Student: A phenylalanine sits on a strand of this target, a putative quinol monooxygenase from Acetobacter, facing a helical minibinder of 70 residues.

Target sequence: MIIRRRSIASLFGLSFLFLLRTPSASSKDREQLPRYYKVVQYFATAESFNPFLDACRENADASSKEHGILGFSFFAAPATPFSLTVIETYKDQLSSKEHMNTEHFKKFIENLKRLQIKRTVIEGSDFHLIDDKSTN

Starting binder: QEAAETARRLAIILRQFLEIAESDQTRRELEELIELLEKGGADGEVQEEVFRAIIRIFQRIREERRRARQ

This is the structural model for those sequences.
Amino acid sequence: MIIRRRSIASLFGLSFLFLLRTPSASSKDREQLPRYYKVVQYFATAESFNPFLDACRENADASSKEHGILGFSFFAAPATPFSLTVIETYKDQLSSKEHMNTEHFKKFIENLKRLQIKRTVIEGSDFHLIDDKSTN
Amino acid sequence: QEAAETARRLAIILRQFLEIAESDQTRRELEELIELLEKGGADGEVQEEVFRAIIRIFQRIREERRRARQ
Repeated sequence: MIIRRRSIASLFGLSFLFLLRTPSASSKDREQLPRYYKVVQYFATAESFNPFLDACRENADASSKEHGILGFSFFAAPATPFSLTVIETYKDQLSSKEHMNTEHFKKFIENLKRLQIKRTVIEGSDFHLIDDKSTN
Repeated sequence: QEAAETARRLAIILRQFLEIAESDQTRRELEELIELLEKGGADGEVQEEVFRAIIRIFQRIREERRRARQ
């Protein structure tokens, strides 16, 4: 068994190519509602990074079947080893809530807890990031 | 507290985009956004502007990378 610590460069080249490809989605549906975005950051360790990537791949594969998900795009940055940034694009805010109720997302969150992965989220629509609680 | 945390997270995202941006124009725009956050990052209107810019710049980076693969 040969294990080499080139995961960041290997992840950058392989993962970006596969994960930057978005499923074909109808652009007509997006013009009527503001899209909803999540920018998610994950911080792993050298030990947990590979199993974390496996969990990400499994979650992304299952999520690609959700009609309300327009795409997941993954980025890795060399200066922050063992971290991953994900841009999640949803048809609307409801679609992002439905994603969180899926079995594959619940399984993904349990995997993050088991692996002690830190997860942070910034989210909002095209029009309002900060506070739609004060308007309606 | 929560506003300061959000500003810090936005800045981290912008710095990560700097590492993958392919054009000098995109890098300069990212640097300007980072400076904006350093001066007024707790301001909710500033954070909203930066978040919308992140989404716009992300789409530009994707497009630049797609064309480079032709």

How do they meet?

Tutor: Binder helices 1 and 3 lie across the target's sheet, which carries that residue, Phe75, and reach the neighboring loops. All structures and binding effects here are computed, not measured. Each variant is compared with the reference, the best design so far.

Student: What about Ile12→Leu + Ile54→Tyr? These isoleucines only graze target Gln41 and Val39, respectively.

Tutor: The variant is predicted to bind far worse, with no reliable pose. Tyrosine may be too bulky there, though the substitutions aren't separated.

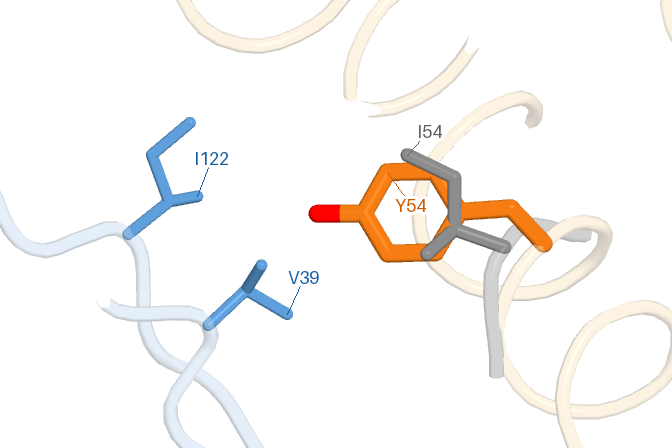
Ile54→Tyr near target Val39 and Ile122, with old side chains gray, new ones orange and target residues blue. Each close-up shows one of several predicted models, with close polar atoms joined by dashes; the text goes by what most predictions agree on, which may be fewer bonds.

Student: Glu19→His + Ile55→Val? Glu19 touches target Pro78 and Ala79, hydrogen-bonding to the latter's backbone; Ile55 meets target Tyr37.

Tutor: Predicted binding is much worse, and the placement uncertain. Losing the loop bond or shortening the contact with Tyr37 could be responsible.

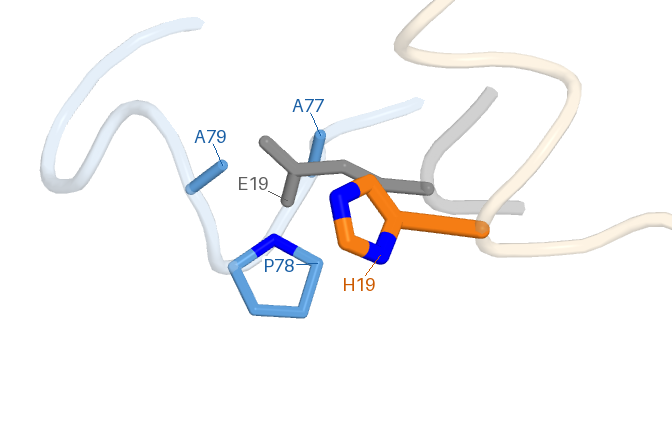
Glu19→His beside target Ala77, Pro78 and Ala79.

Student: Ile20→Val + Gln59→Ser? Ile20 rests on target Phe75, while Gln59 has no lasting contact.

Tutor: Predicted binding is about unchanged. The binder shifts, Val20 brushes target Ala76, Ser59 stays free, and binder Glu48 leaves target His128. Those lost contacts seem dispensable.

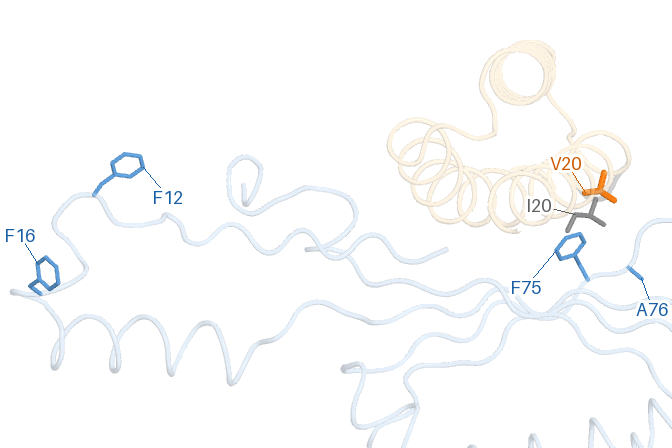
Ile20→Val with target Phe12, Phe16, Phe75 and Ala76.

Student: Phe51→Pro + Arg52→Ala? Phe51 covers target Tyr37, Val39, Ile122, Glu123, Gly124 and Leu129. Arg52 meets target Asp126 and bonds to Phe127's backbone.

Tutor: This is predicted to bind worse, without a dependable pose. Proline removes a broad ring and probably disturbs helix 3.

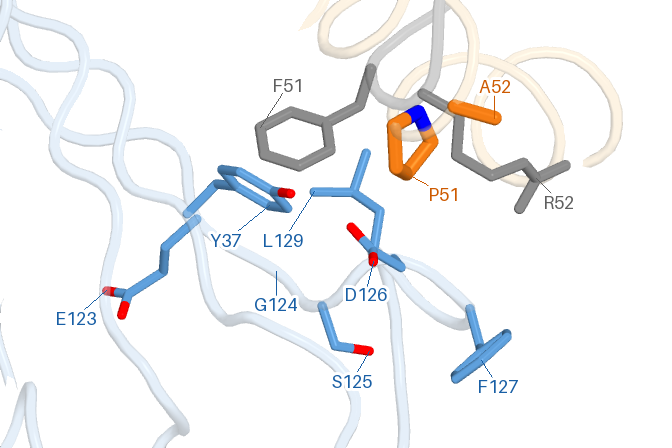
Phe51→Pro + Arg52→Ala near target Tyr37 and the Glu123–Phe127 stretch.

Student: Phe17→Gln alone? That ring just reaches target Ile87.

Tutor: It is predicted to bind far worse, and no clear pose emerges. So faint a contact doesn't explain that; perhaps the ring supports this particular binder's packing.

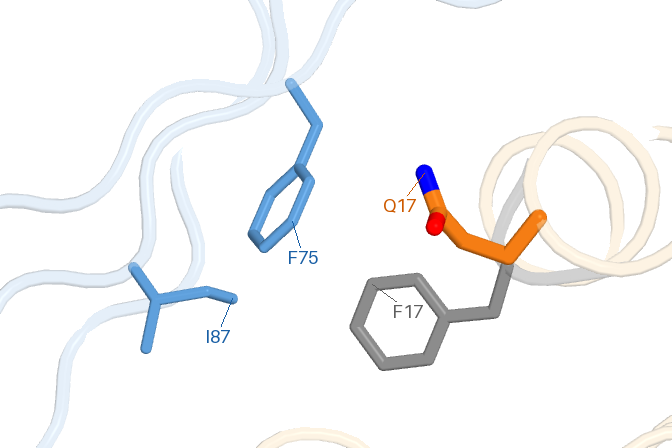
Phe17→Gln near target Phe75 and Ile87.

Student: And Phe51→Gln, at the ring spanning target Tyr37, Val39 and Ile122?

Tutor: Much worse predicted binding, with no settled pose. Glutamine suits helices, so the likely cause is losing a large nonpolar cover for that patch.

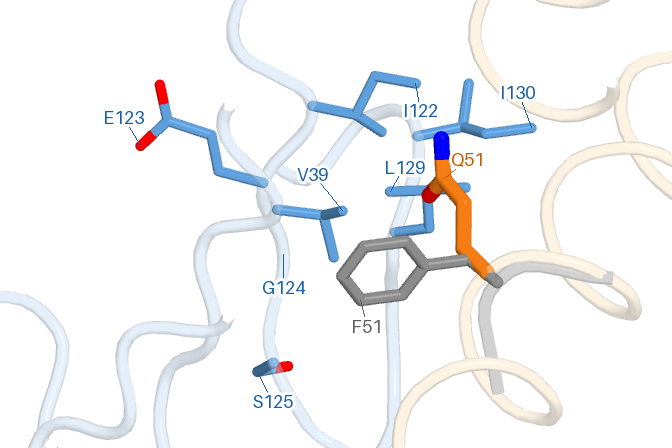
Phe51→Gln near target Val39, Ile122, Glu123 and Gly124.

Student: Leu10→Pro + Phe58→Tyr? Leu10 contacts target Ile122; Phe58 lies against target Ser73, Phe75 and Ile87.

Tutor: The pair is predicted to bind worse, its position unresolved. Proline may break helix 1, or the added hydroxyl may crowd the sheet.

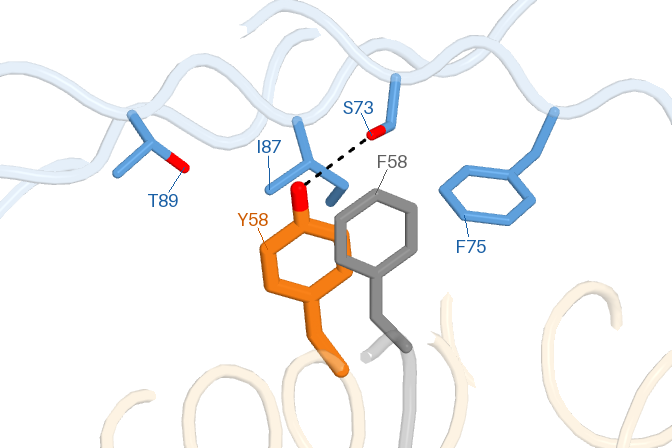
Phe58→Tyr among target Ser73, Phe75, Ile87 and Thr89.

Student: Arg9→Lys + Ile54→Asp? Arg9 lies along target Thr120 and Ile122, and Ile54 skims target Val39.

Tutor: It is predicted to bind far worse and lacks a trustworthy pose. Lysine keeps the positive charge, so I suspect aspartate, costly to bury beside a nonpolar residue.

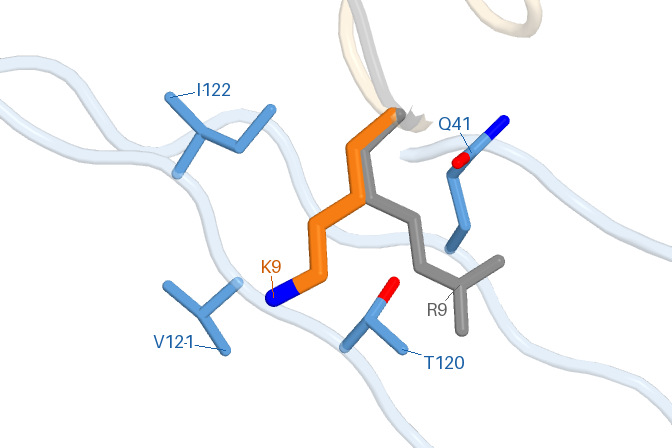
Arg9→Lys near target Gln41, Thr120, Val121 and Ile122.

Student: Gln16→Lys + Glu19→Pro? Gln16 hydrogen-bonds to target Gln41, Thr80 and Thr85 and touches Ala77; Glu19 holds the adjoining loop.

Tutor: Far worse binding is predicted, with no convincing placement. Lysine cannot accept hydrogen bonds, and proline may kink the helix.

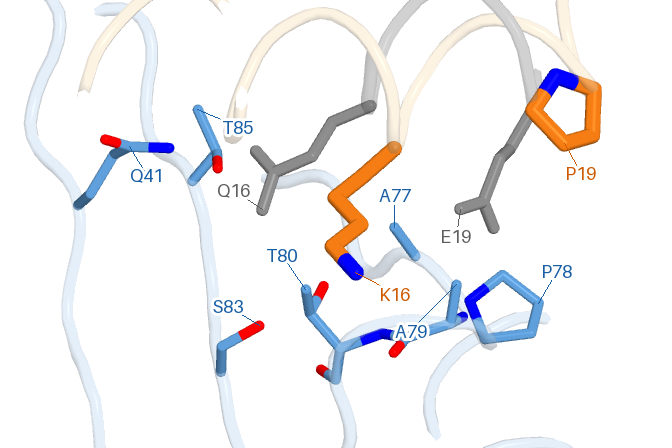
Gln16→Lys + Glu19→Pro near target Gln41, Thr85 and the Ala77–Thr80 loop.

Student: Leu10→Gln, where leucine contacts target Ile122?

Tutor: This is predicted to bind better and becomes the reference. Gln10 only grazes Ile122, the binder shifts, and its Glu48 and Phe51 leave target Leu129. The contacts don't explain the gain.

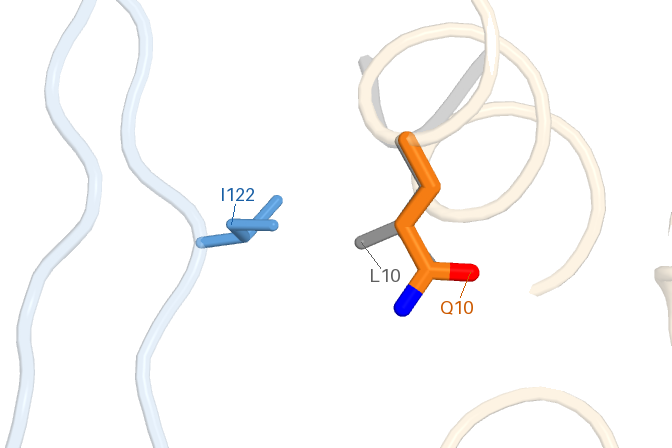
Leu10→Gln beside target Ile122.

Student: Gln16→Ile + Glu19→Asn? Gln16 now bonds to target Gln41 and Thr85; Glu19 meets target Ala77 and bonds to Ala79's backbone.

Tutor: Predicted binding is much worse, and the pose doubtful. Isoleucine offers no polar group, and asparagine may fall short of the loop.

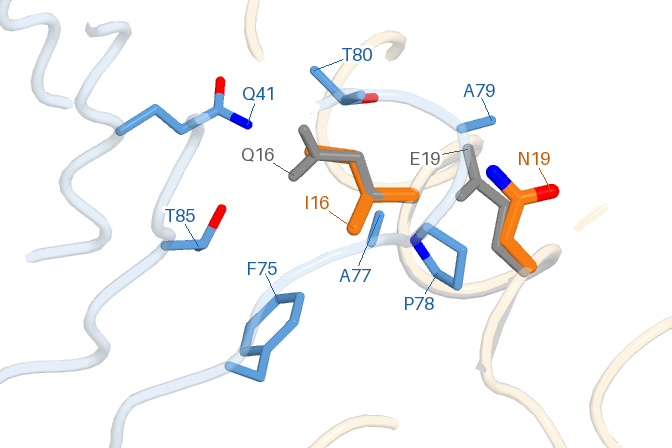
Gln16→Ile + Glu19→Asn near target Gln41, Thr85 and the Ala77–Thr80 loop.

Student: Phe17→Leu + Arg62→His? In this reference, Phe17 rests on target Phe75 and Arg62 bonds to target Ser73.

Tutor: The prediction hardly changes, so the reference stays. Leu17 keeps the Phe75 contact, His62 brushes target Ser15 and Ser73, and binder Ile55 gains target Ile87. Neither the ring nor that bond looks essential here.

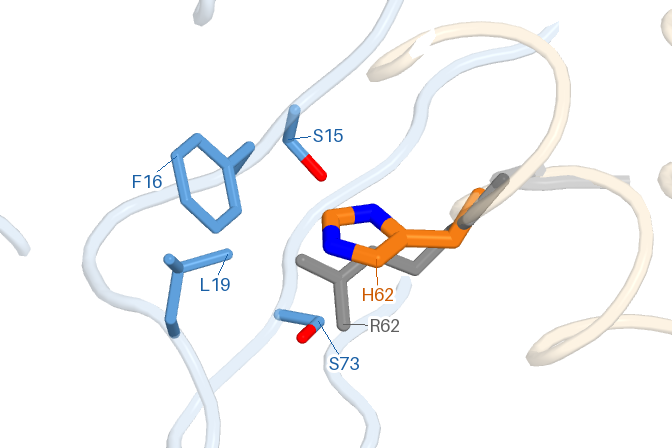
Arg62→His near target Ser15, Phe16, Leu19 and Ser73.

Student: Arg9→Leu + Ile55→Ala? Arg9 touches target Thr120 and Ile122 and now bonds to Val121's backbone. Ile55 contacts target Tyr37.

Tutor: It is predicted to bind far worse, with no reliable arrangement. Leucine cannot make that bond, and alanine covers little of Tyr37; either could matter.

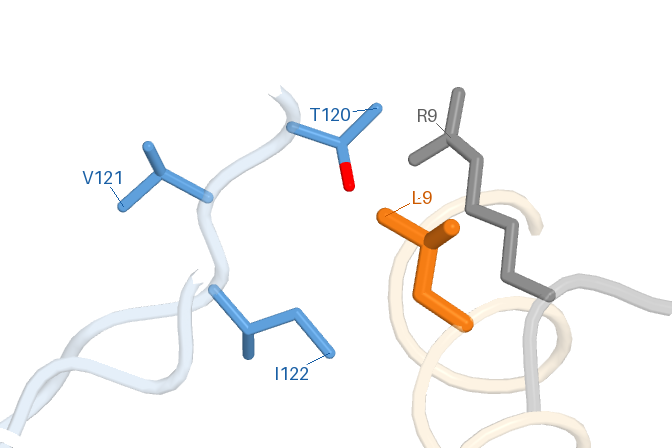
Arg9→Leu beside target Thr120, Val121 and Ile122.

Student: Arg9→Lys + Phe58→His? Arg9 has those same partners, and Phe58 meets target Ser73, Phe75 and Ile87.

Tutor: Better binding is predicted, making this the reference. Lys9 keeps Ile122 and the Val121 bond, His58 keeps Phe75 and Ile87, and binder Arg62 gains Phe75. A smaller, more polar ring may fit better, though credit can't be divided. Lysine's acceptability adds to the suspicion of Asp54 earlier.

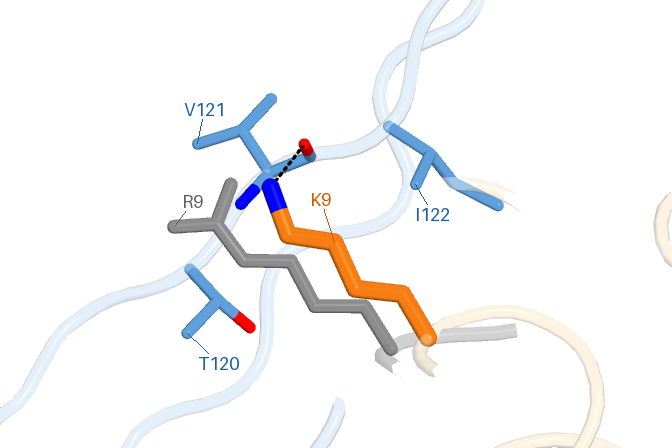
Arg9→Lys beside target Thr120, Val121 and Ile122.

Student: Gln16→Thr + Ile54→Tyr? Gln16 bonds to target Gln41, Thr80 and Thr85; Ile54 lightly touches target Val39, Ile87 and Ile122.

Tutor: This is predicted to bind much worse. Thr16 only skims Gln41, Ala77 and Thr85. Tyr54 presses on Val39, while binder Gln10 gains Ile122 and Phe17 gains Ile87. Both Tyr54 variants fare poorly, suggesting crowding, though branched threonine may also strain the helix.

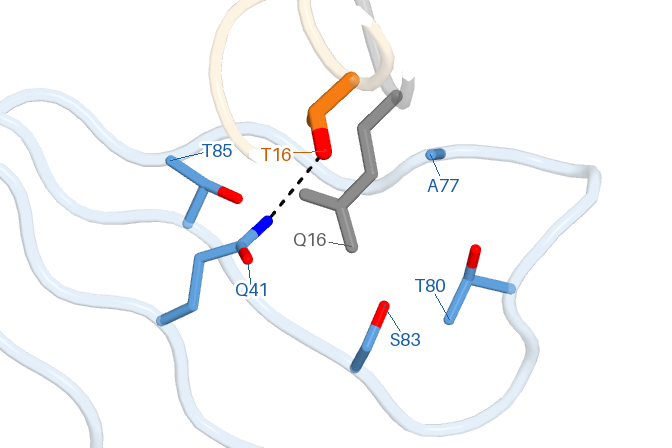
Gln16→Thr near target Gln41, Ala77, Thr80 and Thr85.

Student: Ile12→Met + Gln16→Asn? Ile12 grazes target Gln41, and Gln16 has the bonds just described.

Tutor: The variant is predicted to bind better and takes over as reference. Met12 lies against target Gln41 and Phe43, Asn16 keeps Ala77 without the bonds, and binder Ile61 gains target Phe75. Methionine's reach may compensate, but neither substitution is isolated.

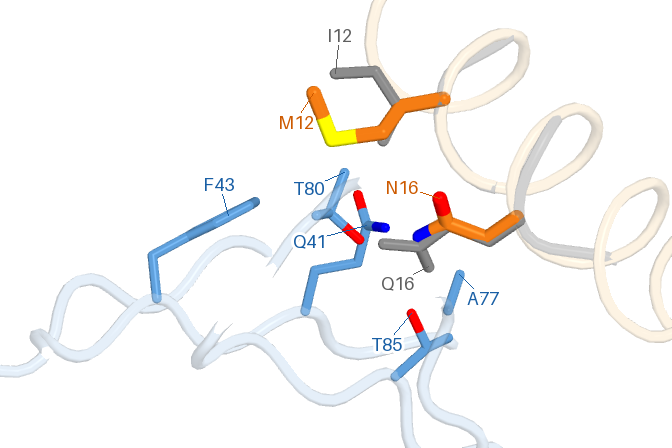
Ile12→Met + Gln16→Asn near target Gln41, Phe43, Ala77, Thr80 and Thr85.

Student: Glu19→Lys + Ala68→Asp? Glu19 still contacts target Ala77 and bonds to Ala79's backbone; Ala68 has no steady partner.

Tutor: Predicted binding is far worse. The binder moves, Lys19 just reaches target Pro78, and Asp68 remains free. Losing the loop bond is the likelier cause, as every variant replacing Glu19 suffers, albeit always alongside another substitution.

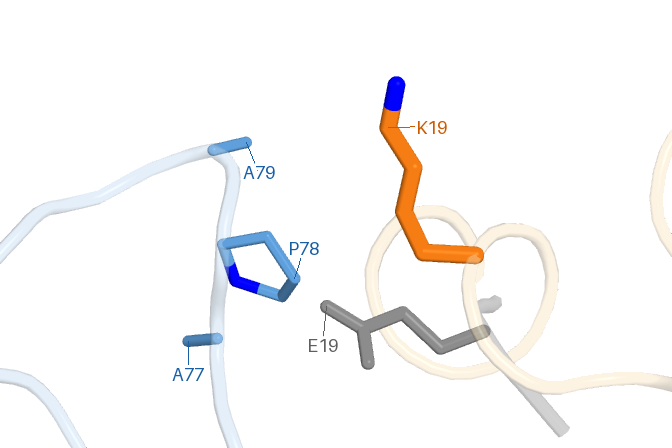
Glu19→Lys beside target Ala77, Pro78 and Ala79.

Student: Phe17→Gln + Arg52→Leu? Phe17 sits on target Phe75, and Arg52 now only brushes target His128.

Tutor: It is predicted to bind better and becomes the reference. In a shifted pose, Gln17 keeps Phe75 and Leu52 meets target Asp126. Binder Lys9 bonds to Val121's backbone and His58 to Ser73, while Ile61 and Arg62 leave Phe75. Gln17 was damaging in the starting design, so its effect apparently depends on the surrounding residues.

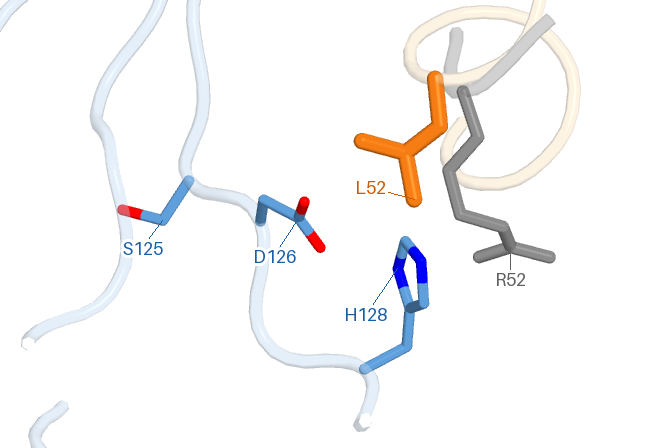
Arg52→Leu near target Ser125, Asp126 and His128.

Student: Ile13→Val + Leu33→Ala? Ile13 contacts target Val39, Gln41 and Ile122; Leu33, in helix 2, has no steady target contact.

Tutor: Much worse binding is predicted, with no dependable pose. Valine may underfill the interface, or alanine may loosen the binder's core.

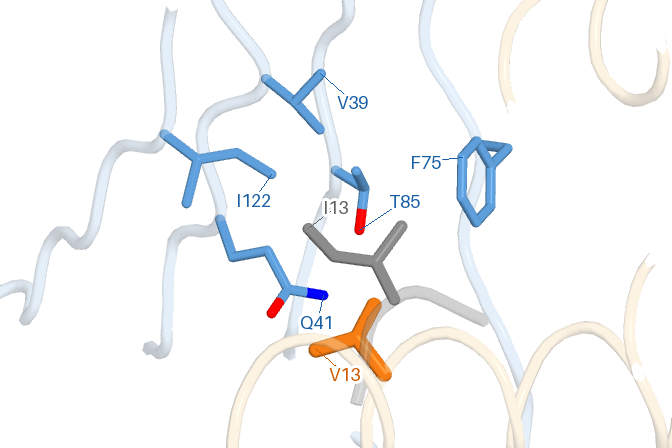
Ile13→Val near target Val39, Gln41, Phe75, Thr85 and Ile122.

Student: Which design comes out best?

Tutor: The one carrying Arg9→Lys + Leu10→Gln + Ile12→Met + Gln16→Asn + Phe17→Gln + Arg52→Leu + Phe58→His. It is predicted to bind far better than the start, with a confidently modelled interface.

Final binder: QEAAETARKQAMILRNQLEIAESDQTRRELEELIELLEKGGADGEVQEEVFLAIIRIHQRIREERRRARQ

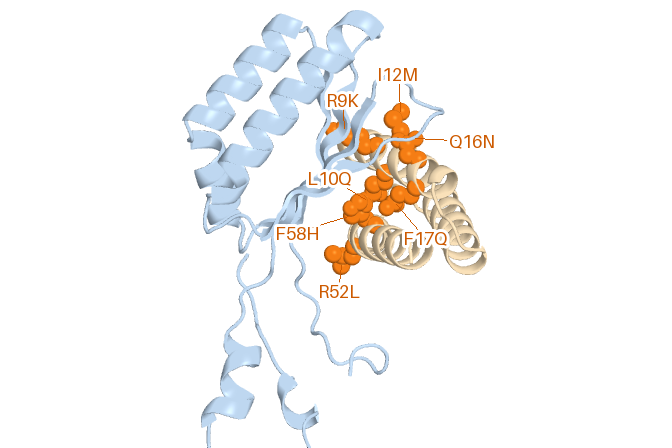
The final complex, target pale blue and binder pale orange, with side chains differing from the start as orange spheres.

Student: What does this target want from a binder?

Tutor: The predictions favor nonpolar cover for target Tyr37, Val39 and Ile122, supplied by binder Phe51, Ile13, Ile54 and Ile55. Phe51 has the most direct evidence. Binder Met12 extends that cover to target Phe43, while Gln17, Ile20 and His58 surround target Phe75.

They also favor polar groups around this patch: binder Lys9 bonding to target Val121's backbone, Glu19 to Ala79's backbone, His58 to Ser73, and Asn16, in the final model, to Gln41. Glutamine is preferred to leucine at binder position 10.

They disfavor helix prolines, tyrosine or aspartate at binder position 54, smaller residues at 13 or 55, and replacing Glu19, although these warnings all rest on paired substitutions.